Engineer: The target is a YqcC-like domain-containing protein, with this sequence: MTSHSIILQRLAQLEQILRDHQLWQQSAPEPQALSSDQPFCLDTLHPLEWLQWVLIPRLAALVETGGELPANMAVTPYFEMALEPQLSVRPVLLVTLSQLDGLFAQESV

The starting minibinder is: SEASRKRKYVEALGESYLNAIPLFADEAERGDEVRKAIRVFVKLFEEAYGEDSPVAREARRRYEEYKARGSFTLEDLEEFLRALLELIKREQ

Structure prediction before any mutation:
């Protein structure tokens, strides 16, 4: 099993987690919100919106086109601090994000 | 405390963004986007550590250097974040 296929599995898990908690949005944010030039679209997107509409599609496209995987990618610290402490999805989401990050850290060194 | 939470947030944001740069390298290579990202972090460091803190002063000093040079590169963003995160470690 290649690291690309494991990445796709983790992305599918993230999607299913959001769906299971009724947090997977049916309609995309406005195009201007998606084209923010601030880190993580801090001015326009909730962290879960950034996950659904920016990160997941970007990684899926990279894998599907056979592009080079980024070295040392890690997004879990952002979500750990940015997600509300009482959000029911938080524990399972952070575990899955950590597993995704681990695929990049082990590969790069 | 609220101050400690804010500092942890800025540190986590910086660390994550630094490590996410390679995912968006083709988009983040535009100097204007780099400039705006650095500006956001300068403000975040100022709010978390105080405007007269060593961290905030160093952040502003680097931003003014890039501005005076007239260019902002992806390497500037990487060096900016690495240097400030390292400075934060030394100040603890």

Analyst: Every structure and effect on binding described here comes from computation rather than measurement.

Engineer: The first mutation is N19→S, in the binder's first helix, where N19 rests against the target's M73 and A74. How does it fare?

Analyst: The predicted effect is strongly positive, and this mutant becomes the reference, the design that mutations are made on and compared with. S19 keeps the M73 contact and hydrogen-bonds to the A74 backbone. Binder S16 also gains a bond to that backbone and a contact with target V75, while binder A20 reaches M73. The shorter side chain probably lets the helix settle closer to this loop.

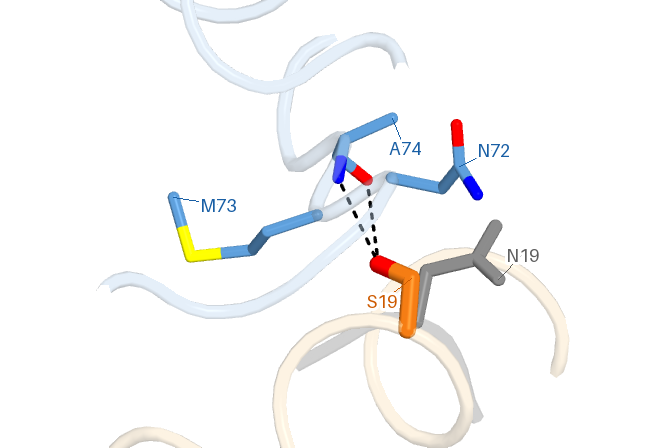
N19→S is shown with the old side chain in gray, the new one in orange, and target N72, M73 and A74 in blue. Dashes in these pictures mark polar contacts in a single prediction; the text goes by what most predictions agree on, which may be fewer bonds.

Engineer: What about S19→R, replacing the serine that meets target M73 and A74?

Analyst: It comes out far behind in the prediction, so S19 stays. R19 touches A74 and bonds to it backbone to backbone, but loses M73. Binder S16 and A20 also lose target V75 and M73, respectively. Across serine, asparagine and arginine, smaller seems to suit this spot better.

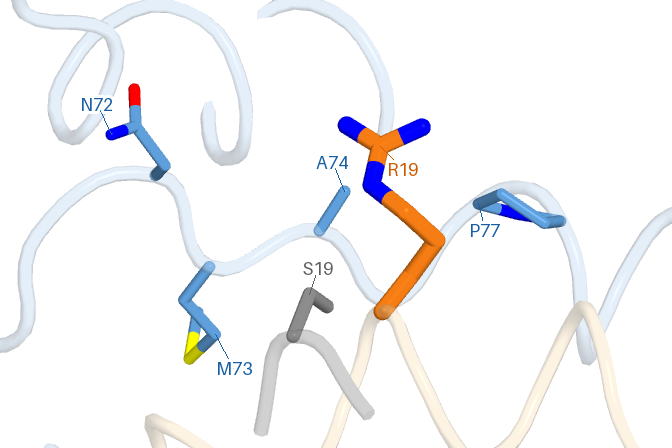
S19→R appears beside target N72, M73, A74 and P77.

Engineer: Y9→F removes a hydroxyl from a first-helix ring that lies against target M81 and A82. What happens?

Analyst: The prediction is essentially unchanged, and the reference keeps Y9. F9 holds both contacts and adds target Y78, suggesting that the hydroxyl contributes little.

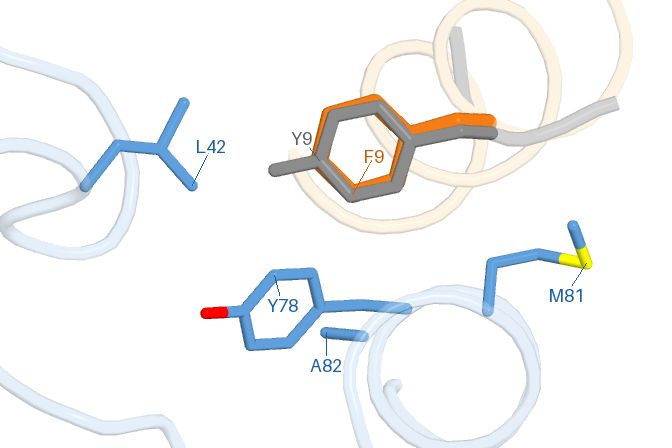
Y9→F is drawn with target L42, Y78, M81 and A82.

Engineer: Further along that helix, L23 nestles against target R58, L59 and M73, with a backbone hydrogen bond to R58. What does L23→Q do?

Analyst: It is heavily disfavored by the calculation, and L23 is retained. The mutant cannot be placed reliably on the target, so its contacts are unknown. A polar amide is probably a poor substitute for leucine on this largely hydrophobic patch.

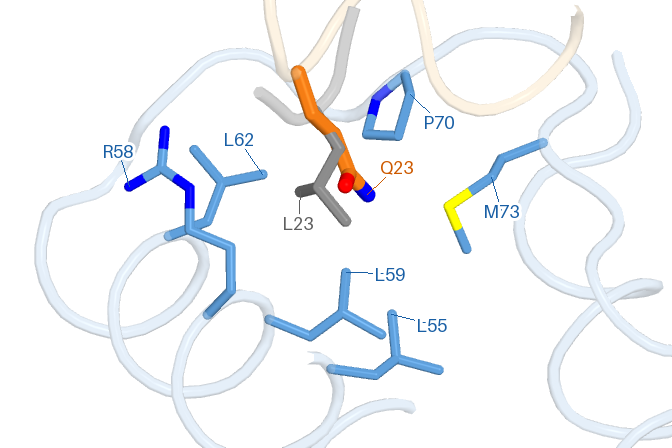
L23→Q is laid onto the reference's pose, among target L55, R58, L59, L62, P70 and M73.

Engineer: Near the start of the helix, binder R5 hydrogen-bonds to the backbone of target M81. And R5→L?

Analyst: The predicted effect is neutral, leaving R5 in place. Leucine cannot make that bond and only grazes M81, so the bond appears dispensable.

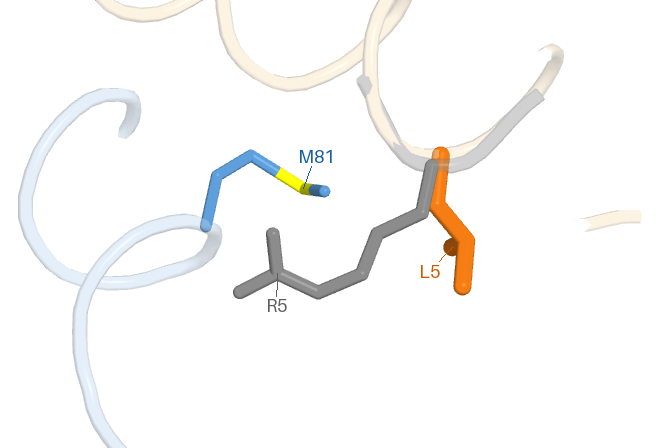
R5→L is shown near target M81.

Engineer: A12→I enlarges a first-helix residue that sits against target P77 and M81. How does that compare?

Analyst: It is expected to reduce affinity, so A12 stays. I12 touches the same two residues, but the surroundings rearrange. Some contacts appear, such as binder L13 with M81, while binder Y9 loses target A82 and binder S16 loses its bond to target A74. The branched side chain may disturb how the helix sits.

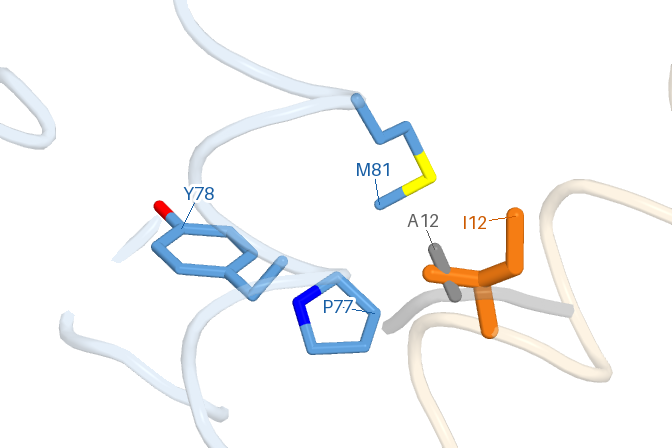
A12→I faces target P77, Y78 and M81.

Engineer: In the binder's second helix, K36 touches target D37 and forms a salt bridge with it. What about K36→R?

Analyst: The calculation has no real preference, and K36 remains. Arginine preserves both interactions, so either positive side chain seems to serve.

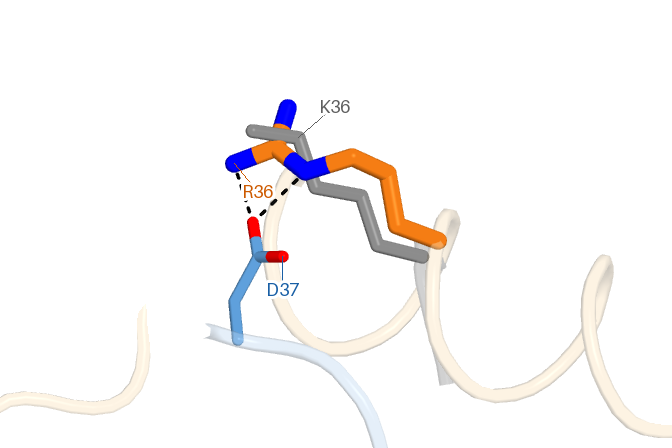
K36→R is pictured with target D37.

Engineer: Back in the first helix, L13 fits against target F40, L42 and Y78. What comes of L13→F?

Analyst: This is expected to hurt, and the reference keeps leucine. F13 retains those partners and adds target P39, so the contacts alone don't explain the result. The larger, rigid ring may fit the space less comfortably.

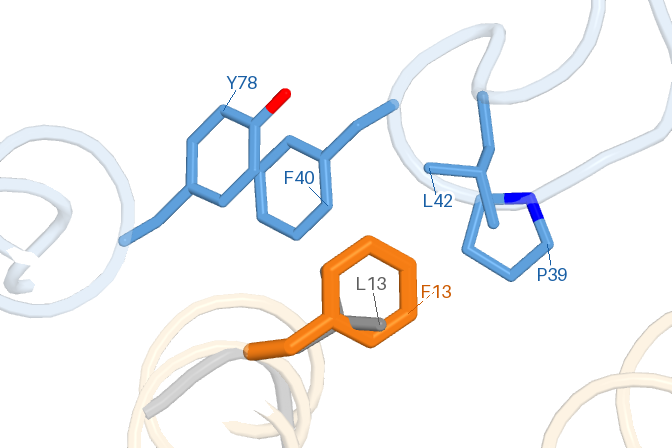
L13→F sits among target P39, F40, L42 and Y78.

Engineer: E27→Q removes the charge from a first-helix residue that forms a salt bridge with target R58. What is the effect?

Analyst: The mutant comes out level in the prediction and is not carried forward. Q27 has no lasting target contact, while binder E33 picks up target D37. The lost bridge may matter little because binder D26 can also pair with R58.

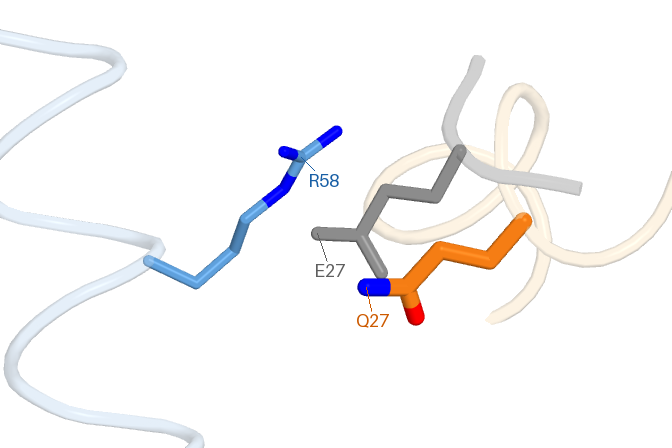
E27→Q is shown alongside target R58.

Engineer: V40, in the binder's second helix, leans on target Q38 and P39. How does V40→A do?

Analyst: It is favored by the calculation and becomes the reference, now carrying both S19 and A40. Alanine touches only Q38. Target P39 also loses binder A37, but gains binder L13 and L44. Trimming the valine probably lets that loop settle differently between the two helices.

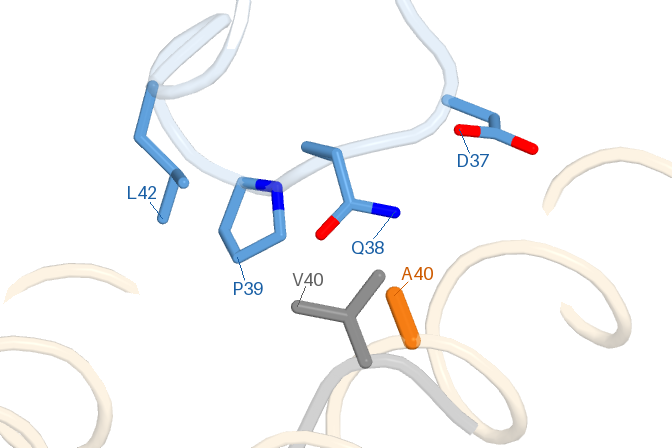
V40→A is drawn beside target D37, Q38, P39 and L42.

Engineer: K8, in the first helix, just brushes target M81. What about K8→R?

Analyst: Predicted affinity hardly moves, so K8 stays. Arginine makes fuller contact with M81, but that extra packing apparently adds little.

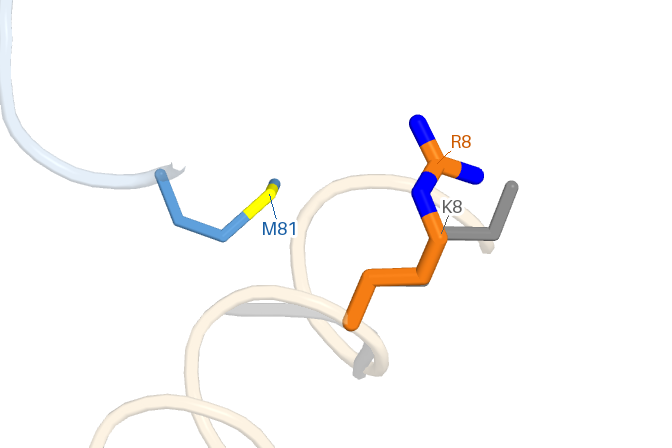
K8→R appears next to target M81.

Engineer: F24→Y adds a hydroxyl to a first-helix ring lying against target W50, V54 and R58. How does it fare?

Analyst: The predicted effect is negative, and F24 is kept. Y24 holds R58 but loses W50 and V54. Binder E27 replaces D26 as the salt-bridge partner of R58, and binder A20 loses target M73. The hydroxyl is likely hard to accommodate in this hydrophobic patch, displacing the ring.

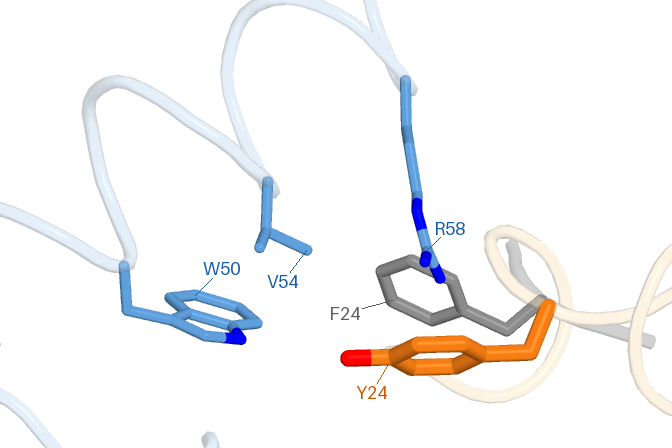
F24→Y is shown with target W50, V54 and R58.

Engineer: What about S4→E, early in the first helix, where serine has no consistent contact with the target?

Analyst: It is expected neither to help nor to hurt, and S4 remains. Glutamate finds no steady partner either, presumably because it lies outside the interface.

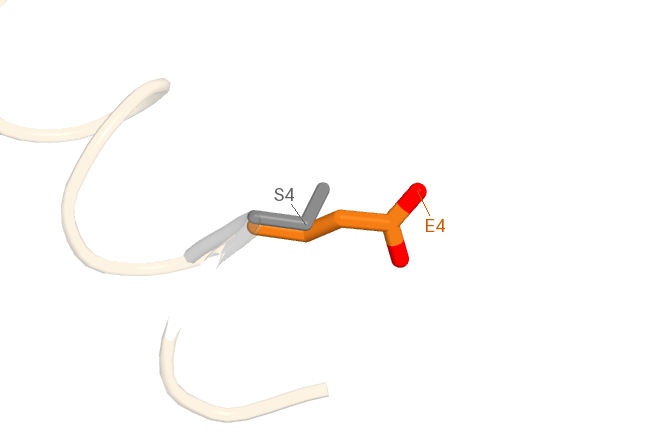
S4→E is shown with no target residue close enough to draw.

Engineer: Y9→F comes up again, now with A40 present. The tyrosine still touches target M81 and A82. What is the result?

Analyst: Again the calculation finds little difference, and Y9 stays. F9 keeps both partners and adds target L42 and Y78. The two rings seem interchangeable, despite the added contacts.

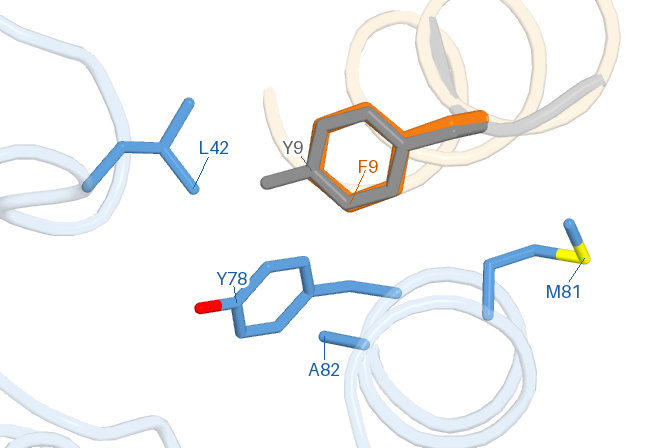
Y9→F is seen against target L42, Y78, M81 and A82.

Engineer: K89→E reverses a charge in the binder's fourth helix, where lysine has no stable target contact. What follows?

Analyst: No appreciable change is predicted, so K89 is retained. E89 does not engage the target either, and is probably too distant for its charge to matter.

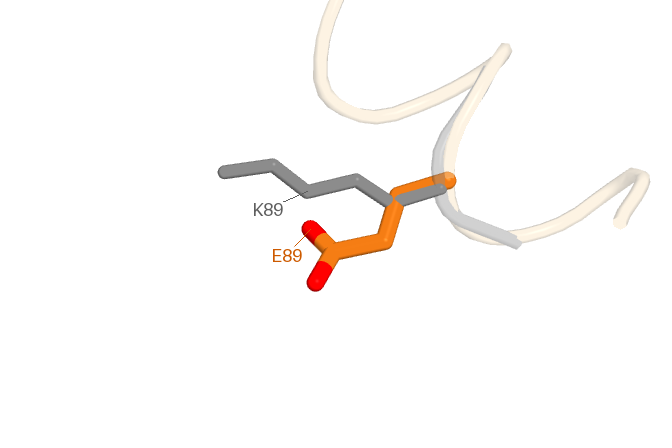
K89→E appears without any target residue in drawing range.

Engineer: And V34→I, at a second-helix position that makes no regular contact with the target?

Analyst: The prediction is about even, and V34 stays. Isoleucine also remains clear of the target, so its extra carbon likely has nothing there to pack against.

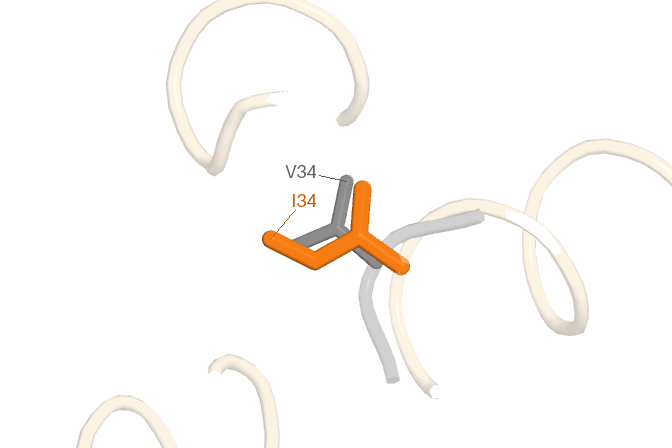
V34→I is pictured with no target residue near enough to include.

Engineer: Y17, in the first helix, lies against target P39 and F40. What does Y17→N do?

Analyst: It is expected to reduce affinity sharply, and Y17 is kept. No dependable bound arrangement emerges, so new contacts cannot be assigned. Aromatic rings pack well against proline and phenylalanine, and a small polar amide probably cannot replace that surface.

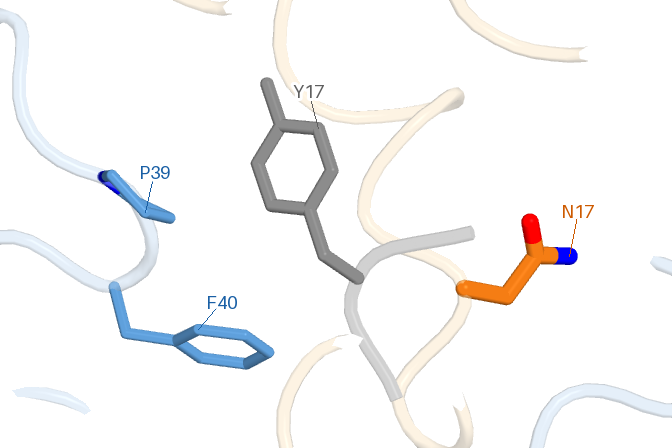
Y17→N is superimposed on the reference's pose, beside target P39 and F40.

Engineer: Binder L13 now touches target P39, F40, L42 and Y78. What about L13→K?

Analyst: The predicted effect is strongly negative, so L13 stays. K13 hydrogen-bonds to the backbone of target L42 and touches L42, D43 and Y78, but the binder shifts. Its Y17 gains L42 and its E27 pairs with target R58, while its A12 loses target M81 and its S16 loses both F40 and the bond to the Y78 backbone. Burying a charge here is probably costly. Together with the phenylalanine result, this suggests a need for a medium-sized hydrophobic side chain.

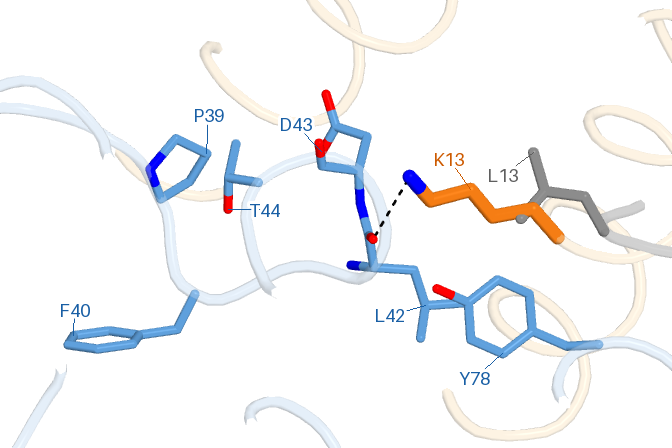
L13→K is drawn among target P39, F40, L42, D43, T44 and Y78.

Engineer: Which design is best overall?

Analyst: The one carrying N19→S and V40→A, which comes out far ahead of the start in the prediction and has a confidently modelled interface: SEASRKRKYVEALGESYLSAIPLFADEAERGDEVRKAIRAFVKLFEEAYGEDSPVAREARRRYEEYKARGSFTLEDLEEFLRALLELIKREQ

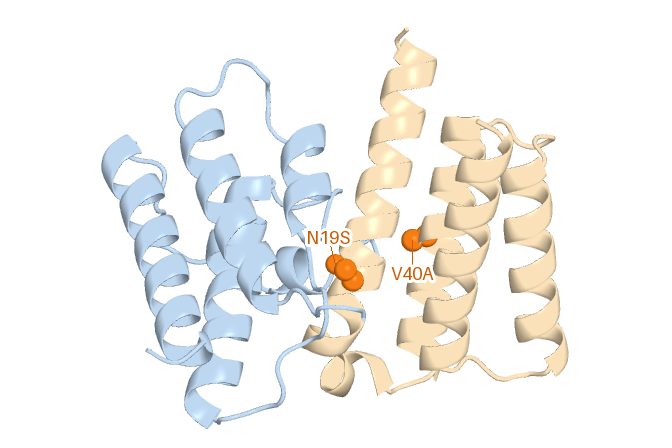
The whole final complex has the target in pale blue and the binder in pale orange, with S19 and A40 as orange spheres.

Engineer: What does this target want from a binder?

Analyst: The predictions favor a first helix with two hydrophobic clusters. In one, leucine at 13 and tyrosine at 17 cover target P39 and F40, with the leucine also reaching L42 and Y78. In the other, leucine at 23 meets target R58, L59 and M73, and phenylalanine at 24 meets W50 and V54. Small residues are favored along the same face: alanine at 12, and serine at 19, which joins binder S16 in bonding to the target's backbone. In the second helix, alanine at 40 is preferred over valine beside target Q38 and P39.

Either tyrosine or phenylalanine serves at binder position 9, and binder D26 supplies a modelled salt bridge to R58. The mutations at 4, 5, 8, 27, 34, 36 and 89 make little predicted difference. The calculations argue against bulk at 12 or 19, phenylalanine or lysine at 13, polar amides at 17 or 23, and an added hydroxyl at 24.